Substitutions in a nanobody modelled against DNA polymerase III subunit delta

A tryptophan set on a helix among charged side chains is the most distinctive residue of the site considered here, which lies on DNA polymerase III subunit delta from Synergistota. The target sequence may cover only one domain of the protein, and the binder is a 126-residue nanobody (VHH).

Target sequence: MNQETVALIESSQGWRELANAAASGRTPQSVGVTIPHVMQETFAEMYGRLVLKDDSLWKDGKHPDMINAGTLAAPPSIDECRRLQGELALHPLSSQRRLAVVWMAGKLSVEASNSLLKITEEPPEHGNILFMSEEDSLIPTIKSRIWSIHIDLPEEILKSHPMPADMMEWAKWMDSGRKPSPEILYLEMQGWVRNFVDKNDYIKASELDSLIRLMEQRRLSVPVIQDLVFALFKEEVPNEQILGNLW

Starting nanobody: EVQLVESGGGVVQPGGSLRLSCAASGFDVLVLYPYWYRQAAGIERELIASINIFEPPEYVKSVKGRFTISRDNSENTMYLQMNSLRAEDTGLYYCAKGSKAHYDISKVKLSDIPYWGQGTLVTVSS

Co-folded model of the target and the binder:
Amino acid sequence: MNQETVALIESSQGWRELANAAASGRTPQSVGVTIPHVMQETFAEMYGRLVLKDDSLWKDGKHPDMINAGTLAAPPSIDECRRLQGELALHPLSSQRRLAVVWMAGKLSVEASNSLLKITEEPPEHGNILFMSEEDSLIPTIKSRIWSIHIDLPEEILKSHPMPADMMEWAKWMDSGRKPSPEILYLEMQGWVRNFVDKNDYIKASELDSLIRLMEQRRLSVPVIQDLVFALFKEEVPNEQILGNLW
Amino acid sequence: EVQLVESGGGVVQPGGSLRLSCAASGFDVLVLYPYWYRQAAGIERELIASINIFEPPEYVKSVKGRFTISRDNSENTMYLQMNSLRAEDTGLYYCAKGSKAHYDISKVKLSDIPYWGQGTLVTVSS
């Protein structure tokens, strides 16, 4: 897990409420979180560790008793939702509990949402379910059956700030002695987008915002992210030449 | 309201160590632009260390390798661990919060720093 993203989540009121409830044994089995996209993978692992309490088998944000439906990029199909219910009903493999995670739950189809009603209302005794979303858009029947928590970024992280202004600043930005995670870089670049908006440079703001979304979807490494951003914004290489060749 | 309160200053012999603390309120120490400064008698305040969520910790050459900046997000507190202290490290130490991003600590100007603590005195003497 990225330690800076962990710190952002731990500082939130929503996480503190959740951790306090877990410490007192009062966490409902069905929970929904509204949380920025950039924090979702780290939050899922943190919540999984809180619920499953088995640290020995975690690998790359996964655990044998953590079942995923959908991905960061796409909500699950109705078939994936049905599979998740069957998997959650099975006895735990290594922990005392099982956790089902429904990714992009705010984008579920009506049919997929309806297929989850029963498991949300009456989960297996050993089972927990987490609905992950960026927006509070779950259907009312699911919402009435979950403990809804909200996790935001600190206001200061959301403020605008400029991108590197000259070659020396670009060199410092690209030569990080500690490599930030892709998530932290995307947060930084969103501040650049806001700065372009503040300066009425809507073309660069739109170009950077679109680039961030594409790079996140492709799960690019930090060096690749830095190279692409530098090429587009300092060297001004045409977008089609860079992105078309790398797809 | 942004408030910064330093503590941990004192008298120490050369080669000794001190750990300074900066308790923050009115903003999150995870945020951009927290700094440590110091001021020797008759000299302008000198930026010595920075930390933020986006960039690795950065230090001026005179303290690099001897001082370590860190933070405790649960306590909303920033720290400066000072090792191998020298007589020239004597001065008033401030934590500060800037208003602008920087990528090069040498370009941070005093005019960019609207918020200061009251300072904690560090004296290094035999």

All structures and outcomes below are computational predictions, and none has been tested in the laboratory. Residues are numbered sequentially along each chain, not by an antibody scheme. Each round alters the template, meaning the best design so far, and is judged against it.

Round 1. L30P+I53L alters CDR1 and CDR2 of the starting nanobody, where L30 rests against target A7 and L8, and I53 sits among target E4, L8, I157 and I184. Computed binding goes down sharply, and neither substitution is kept. The variant cannot be placed reliably on the target, so its contacts are unknown. Proline restricts the backbone and may distort CDR1, although this round does not separate the two substitutions.

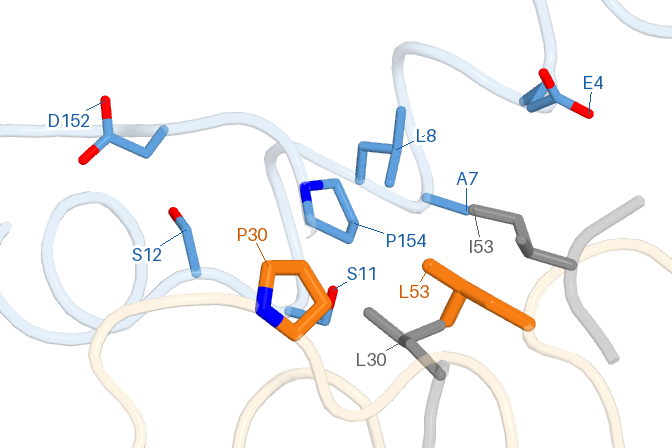
L30P+I53L near target E4, A7, L8 and P154, with old side chains in gray, new ones in orange and target residues in blue. Each close-up shows one of several predicted models, with close polar atoms joined by dashes; the text goes by what most predictions agree on, which may be fewer bonds.

Round 2. I53L+Y103W pairs the same CDR2 substitution with one in CDR3. Binder Y103 lies against target M163, P164, E169 and W173, and forms hydrogen bonds to target W192 and the backbone of P162. The variant is far less likely to bind, by the model, and the template stands. No dependable complex emerges. Tryptophan is bulkier than tyrosine and lacks its hydroxyl, so it may fit this pocket poorly, but its effect is not isolated.

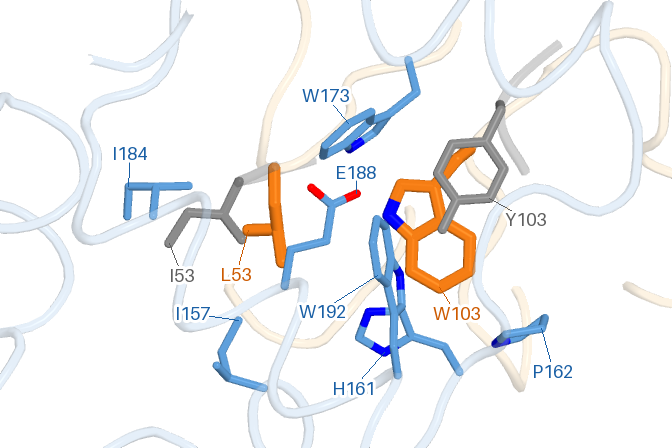
I53L+Y103W overlaid on the template's pose, with target I157, P162, W173, I184 and W192.

Round 3. A101Y enlarges a CDR3 residue whose only partner is target H161. The substitution is predicted to stabilize the complex and enters the template. Y101 keeps the H161 contact and adds a hydrogen bond to target E188, probably because the long side chain brings a hydroxyl within reach of the carboxylate. Elsewhere, binder V31 meets target I157, while binder D104 loses its salt bridge to target K172.

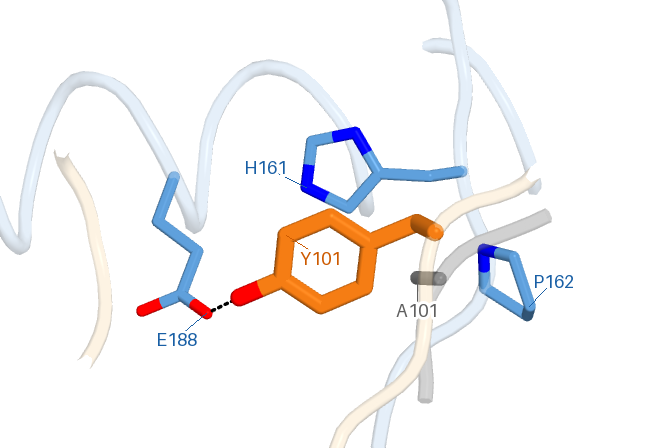
A101Y beside target H161, P162 and E188.

Round 4. Y101V+Y103R replaces two CDR3 tyrosines, the first engaging target H161 and E188, the second occupying the pocket lined by target P162, W173 and W192. The pair underperforms badly in silico and is discarded. The model settles on no clear binding mode. Valine cannot make a side-chain hydrogen bond to E188, and arginine brings a flexible, charged group to a pocket rich in rings, so either could contribute.

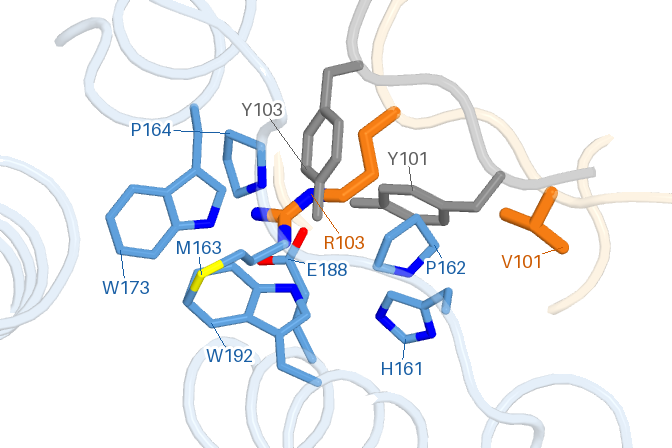
Y101V+Y103R superimposed on the template's pose, with target H161, P162, W173, E188 and W192.

Round 5. F27G+Y101N changes a CDR1 phenylalanine with no persistent target contact, along with the tyrosine that meets target H161 and E188. The combination is expected to hurt, and the template is unchanged. N101 preserves both interactions, including the hydrogen bond. Binder V31 leaves target I157, and framework N73 gains contact with target E10. The cost may come from the smaller surface of asparagine, from glycine loosening CDR1, or from both.

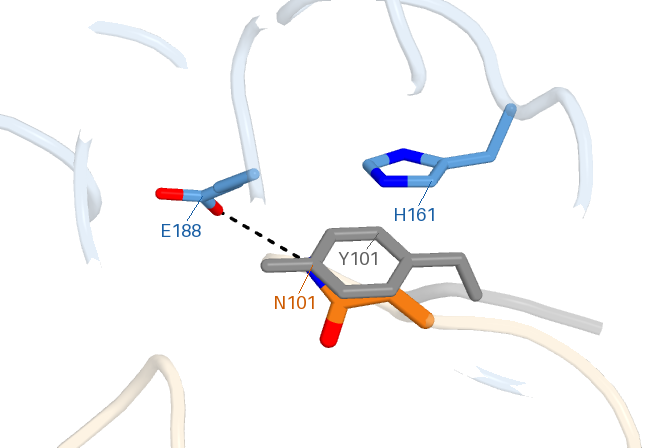
Y101N with target H161 and E188.

Round 6. Y103F removes only the hydroxyl from the tyrosine that hydrogen-bonds to target W192 and the P162 backbone. This is predicted to destabilize the complex severely, so Y103 stays. The variant has no trustworthy placement on the target. Because the substitution is made alone and preserves the ring, it suggests that the hydroxyl's hydrogen bonding is central to anchoring CDR3. The same reading fits the tryptophan and arginine variants.

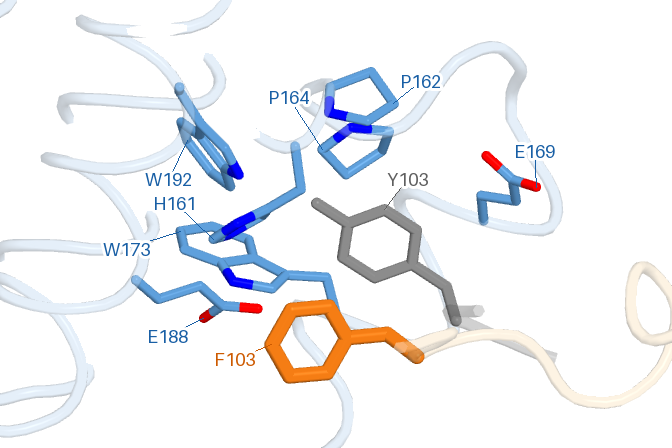
Y103F laid onto the template's pose, among target P162, P164, E169, W173 and W192.

Round 7. D104S removes a negative charge from a CDR3 residue that leans on target K172. Computed binding is essentially unchanged, and the template retains D104. S104 touches target K172 and M168, and binder K107 also reaches M168. The aspartate's salt bridge is already absent from the template, which may explain why its charge is dispensable.

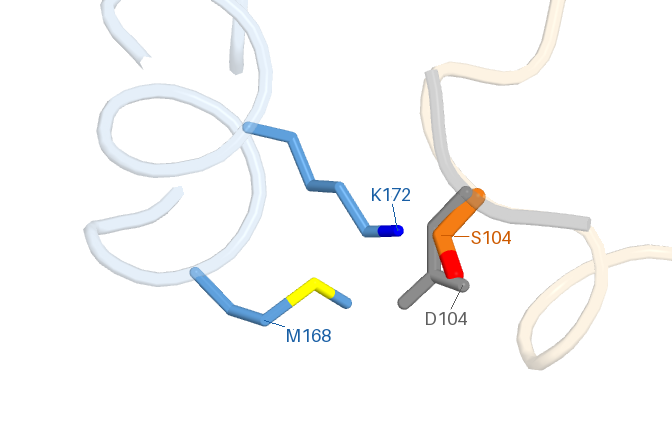
D104S next to target M168 and K172.

Round 8. L32R+E58D alters a CDR1 leucine lying against target E156 and I157, and a CDR2 glutamate that forms a salt bridge with target K172. The model rates this variant much less likely to bind, and it is set aside. Its position is too uncertain for contacts to be read. Arginine may be hard to accommodate beside I157 despite the nearby acid, or the shorter aspartate may fail to reach K172.

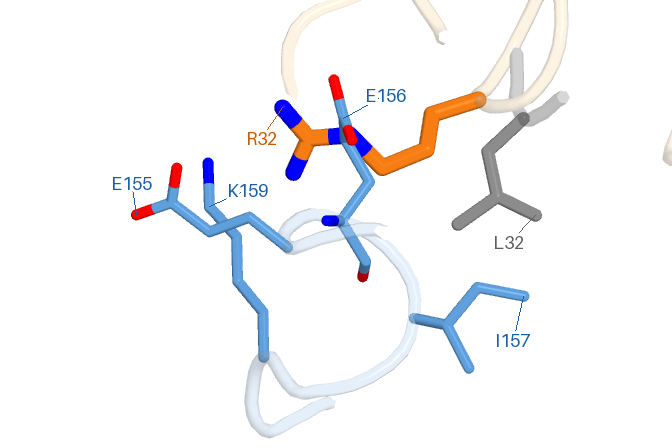
L32R overlaid on the template's pose, near target E155, E156, I157 and K159.

Round 9. E55K reverses the charge of a CDR2 glutamate that sits close to the similarly charged target E188. Computed binding falls steeply, and the substitution is not adopted. No well-defined complex is available to explain the result. Lysine might seem a natural partner for E188, but target K172 and R178 also border this loop, so it may trade one repulsion for another.

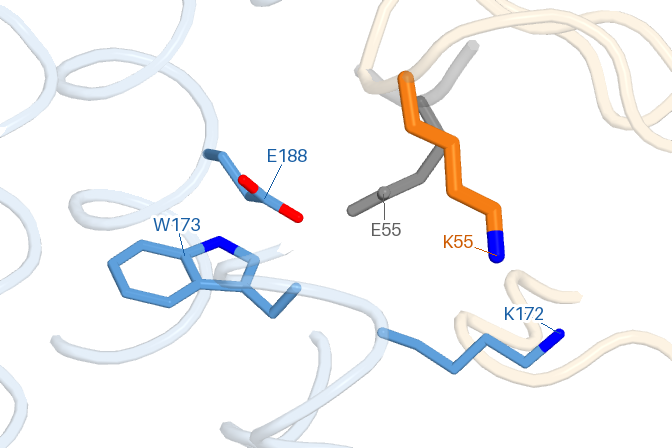
E55K placed on the template's pose, with target K172, W173 and E188.

Round 10. E55Q+P56A neutralizes the same glutamate near target E188 and replaces the adjacent proline, which only grazes target R178 in the template. The pair outperforms the template in silico, and both substitutions are carried forward. Q55 brushes R178, and A56 settles against it more fully than proline does. Glutamine plausibly relieves repulsion without adding positive charge, while alanine frees the backbone and supplies an amide NH. Their separate shares are unknown.

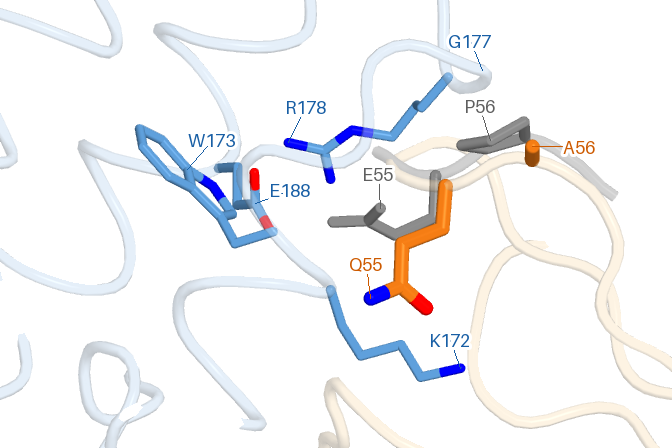
E55Q+P56A with target K172, W173, G177, R178 and E188.

Round 11. A56E+Y101T changes the alanine beside target R178 and the tyrosine that contacts target H161 and hydrogen-bonds to E188. Together they are expected to hurt greatly, and the template stays as it is. The prediction yields no reliable arrangement of the two chains. Threonine is probably too short to stand in for tyrosine, and glutamate may crowd the CDR2 contact even though its charge complements R178.

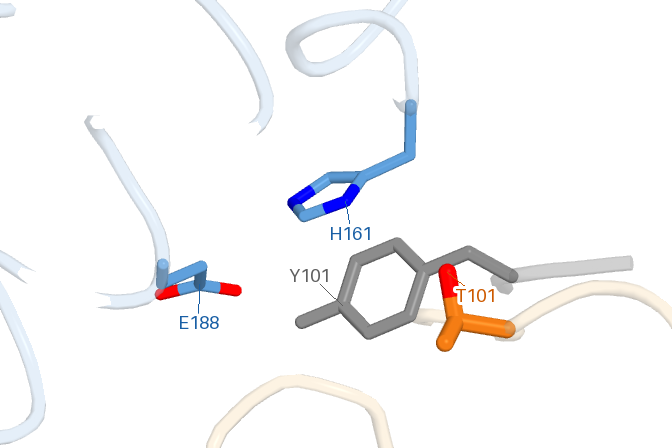
Y101T superimposed on the template's pose, beside target H161 and E188.

Round 12. D28N+I53L modifies a CDR1 aspartate touching target P154 and the isoleucine that now contacts target E4, L8 and I157. The variant performs about as well as the template in silico and is not retained. N28 adds a hydrogen bond to target S11, and L53 adds target I184, each keeping its earlier partners. Other contacts shift both ways: binder L30 gains target A7 and L8, for example, while binder L32 loses target I157. Leucine appears tolerable at position 53, which points toward L30P and Y103W as the likelier problems in rounds 1 and 2, albeit on a different template.

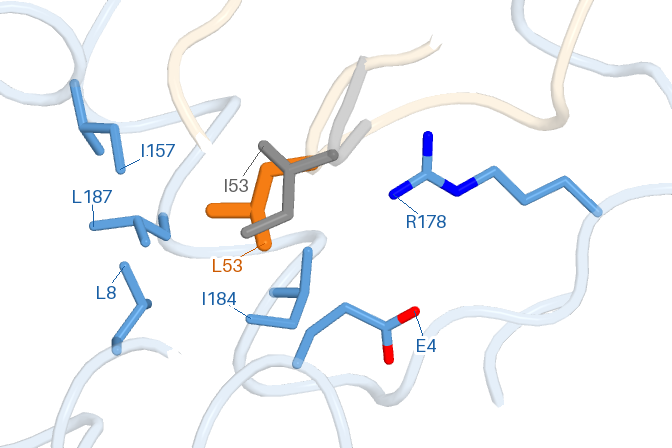
I53L among target E4, L8, I157, I184 and L187.

Round 13. F54Y+K97N adds a hydroxyl to the CDR2 ring nestled against target I157, I184, L187 and E188, and replaces a CDR3 lysine salt-bridged to target E156. Computed binding holds roughly level, so the template remains. Y54 exchanges target I157 for H161, and N97 has no lasting partner. Binder V31 picks up target P154 and E156, while binder D28 and L32 lose P154 and I157, respectively. The salt bridge seems dispensable, unless gains elsewhere mask its loss.

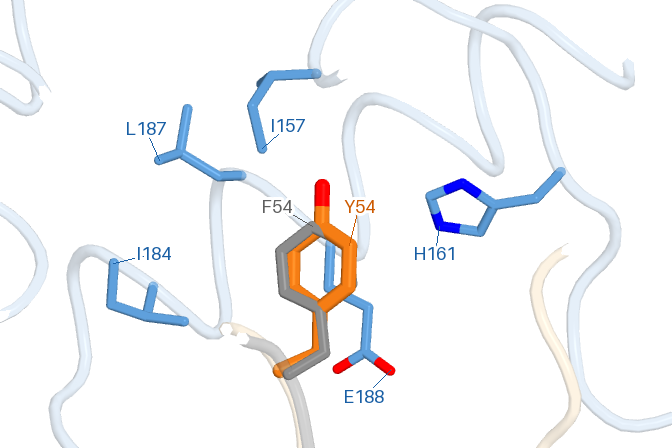
F54Y with target I157, H161, I184, L187 and E188.

Round 14. L32S+P34L changes two CDR1 residues, of which L32 contacts target E156 and I157 and P34 has no consistent partner. The variant is more likely to bind, by the model, and becomes the template. Neither new side chain steadily touches the target, so direct contacts do not explain the gain. Binder L30 now meets target A7 and L8, binder V31 takes over target P154 from D28, and binder F54 loses target I184. The pair may act indirectly by letting CDR1 reseat.

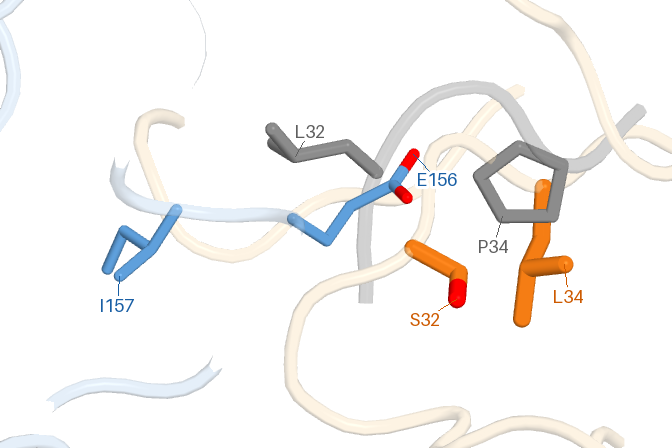
L32S+P34L near target E156 and I157.

Round 15. L30Y puts an aromatic ring in place of the leucine that covers target A7 and L8. It is predicted to destabilize the complex, and L30 is kept. Y30 contacts target E4 and A7 but not L8, while binder F54 regains target I184. The larger, flatter side chain probably matches this small nonpolar patch of helix less well than leucine does.

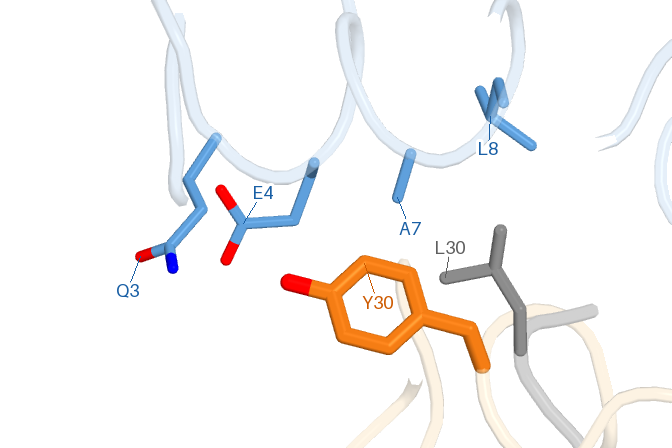
L30Y beside target Q3, E4, A7 and L8.

Round 16. L30S+I53L shrinks the same leucine on target A7 and L8, and reshapes the isoleucine set among target E4, L8, I157 and I184. Computed binding goes down, and the template is retained. S30 makes no sustained contact, and L53 keeps every partner except L8. Binder S99 gains a backbone hydrogen bond to target K159. Both substituted positions lose L8, so reduced nonpolar contact with that helix is a plausible cause, though neither substitution is tested alone.

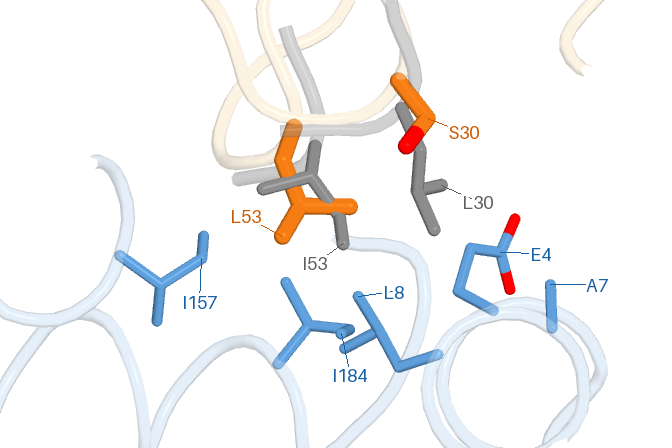
L30S+I53L with target E4, A7, L8, I157 and I184.

The highest-ranked design of the series is that of round 14, which differs from the start by L32S+P34L+E55Q+P56A+A101Y. It far outperforms the starting nanobody in silico, and its interface is predicted with confidence.

Final nanobody: EVQLVESGGGVVQPGGSLRLSCAASGFDVLVSYLYWYRQAAGIERELIASINIFQAPEYVKSVKGRFTISRDNSENTMYLQMNSLRAEDTGLYYCAKGSKYHYDISKVKLSDIPYWGQGTLVTVSS

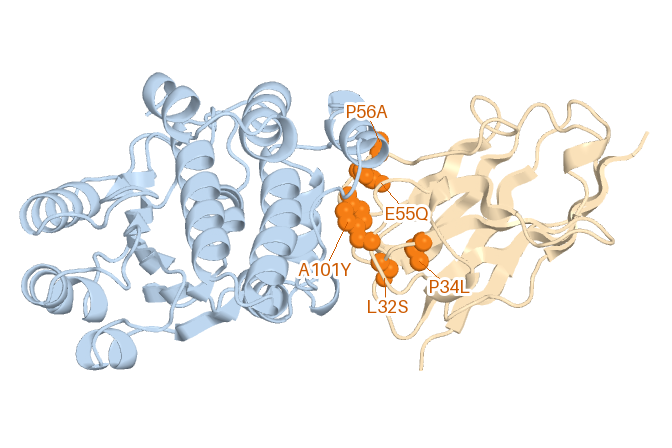
The whole final complex, with the target in pale blue, the binder in pale orange and side chains that differ from the start as orange spheres.

The predictions favor a binder anchored by two CDR3 tyrosines. Y103 fills the pocket beside target W173 and hydrogen-bonds to target W192 and the P162 backbone, and even phenylalanine fails to replace it. Y101 spans target H161 and E188, and variants with smaller residues there rank lower. Salt bridges flank this core, from binder K107 to target D166 and E169 and from binder E58 to target K172 and R178, though neither residue is tested alone. The charges of binder K97 and D104 appear to matter little.

In CDR2, the model favors a branched aliphatic residue at position 53 and accepts either phenylalanine or tyrosine at 54, over the nonpolar surface around target I157, I184 and L187. It prefers neutral residues next to them: in the final design, Q55 hydrogen-bonds to target R178, and A56 pairs with that residue backbone to backbone. In CDR1, it favors leucine at 30 against target A7 and L8, with V31 lying across target P154, E156 and I157, and with S32 and L34 taken as a pair. The clearest things to avoid in the binder are loss of the Y103 hydroxyl, lysine at 55 and tyrosine at 30. Proline or serine at 30, arginine at 32, glutamate at 56 and aspartate at 58 are also suspect, on the weaker evidence of paired substitutions.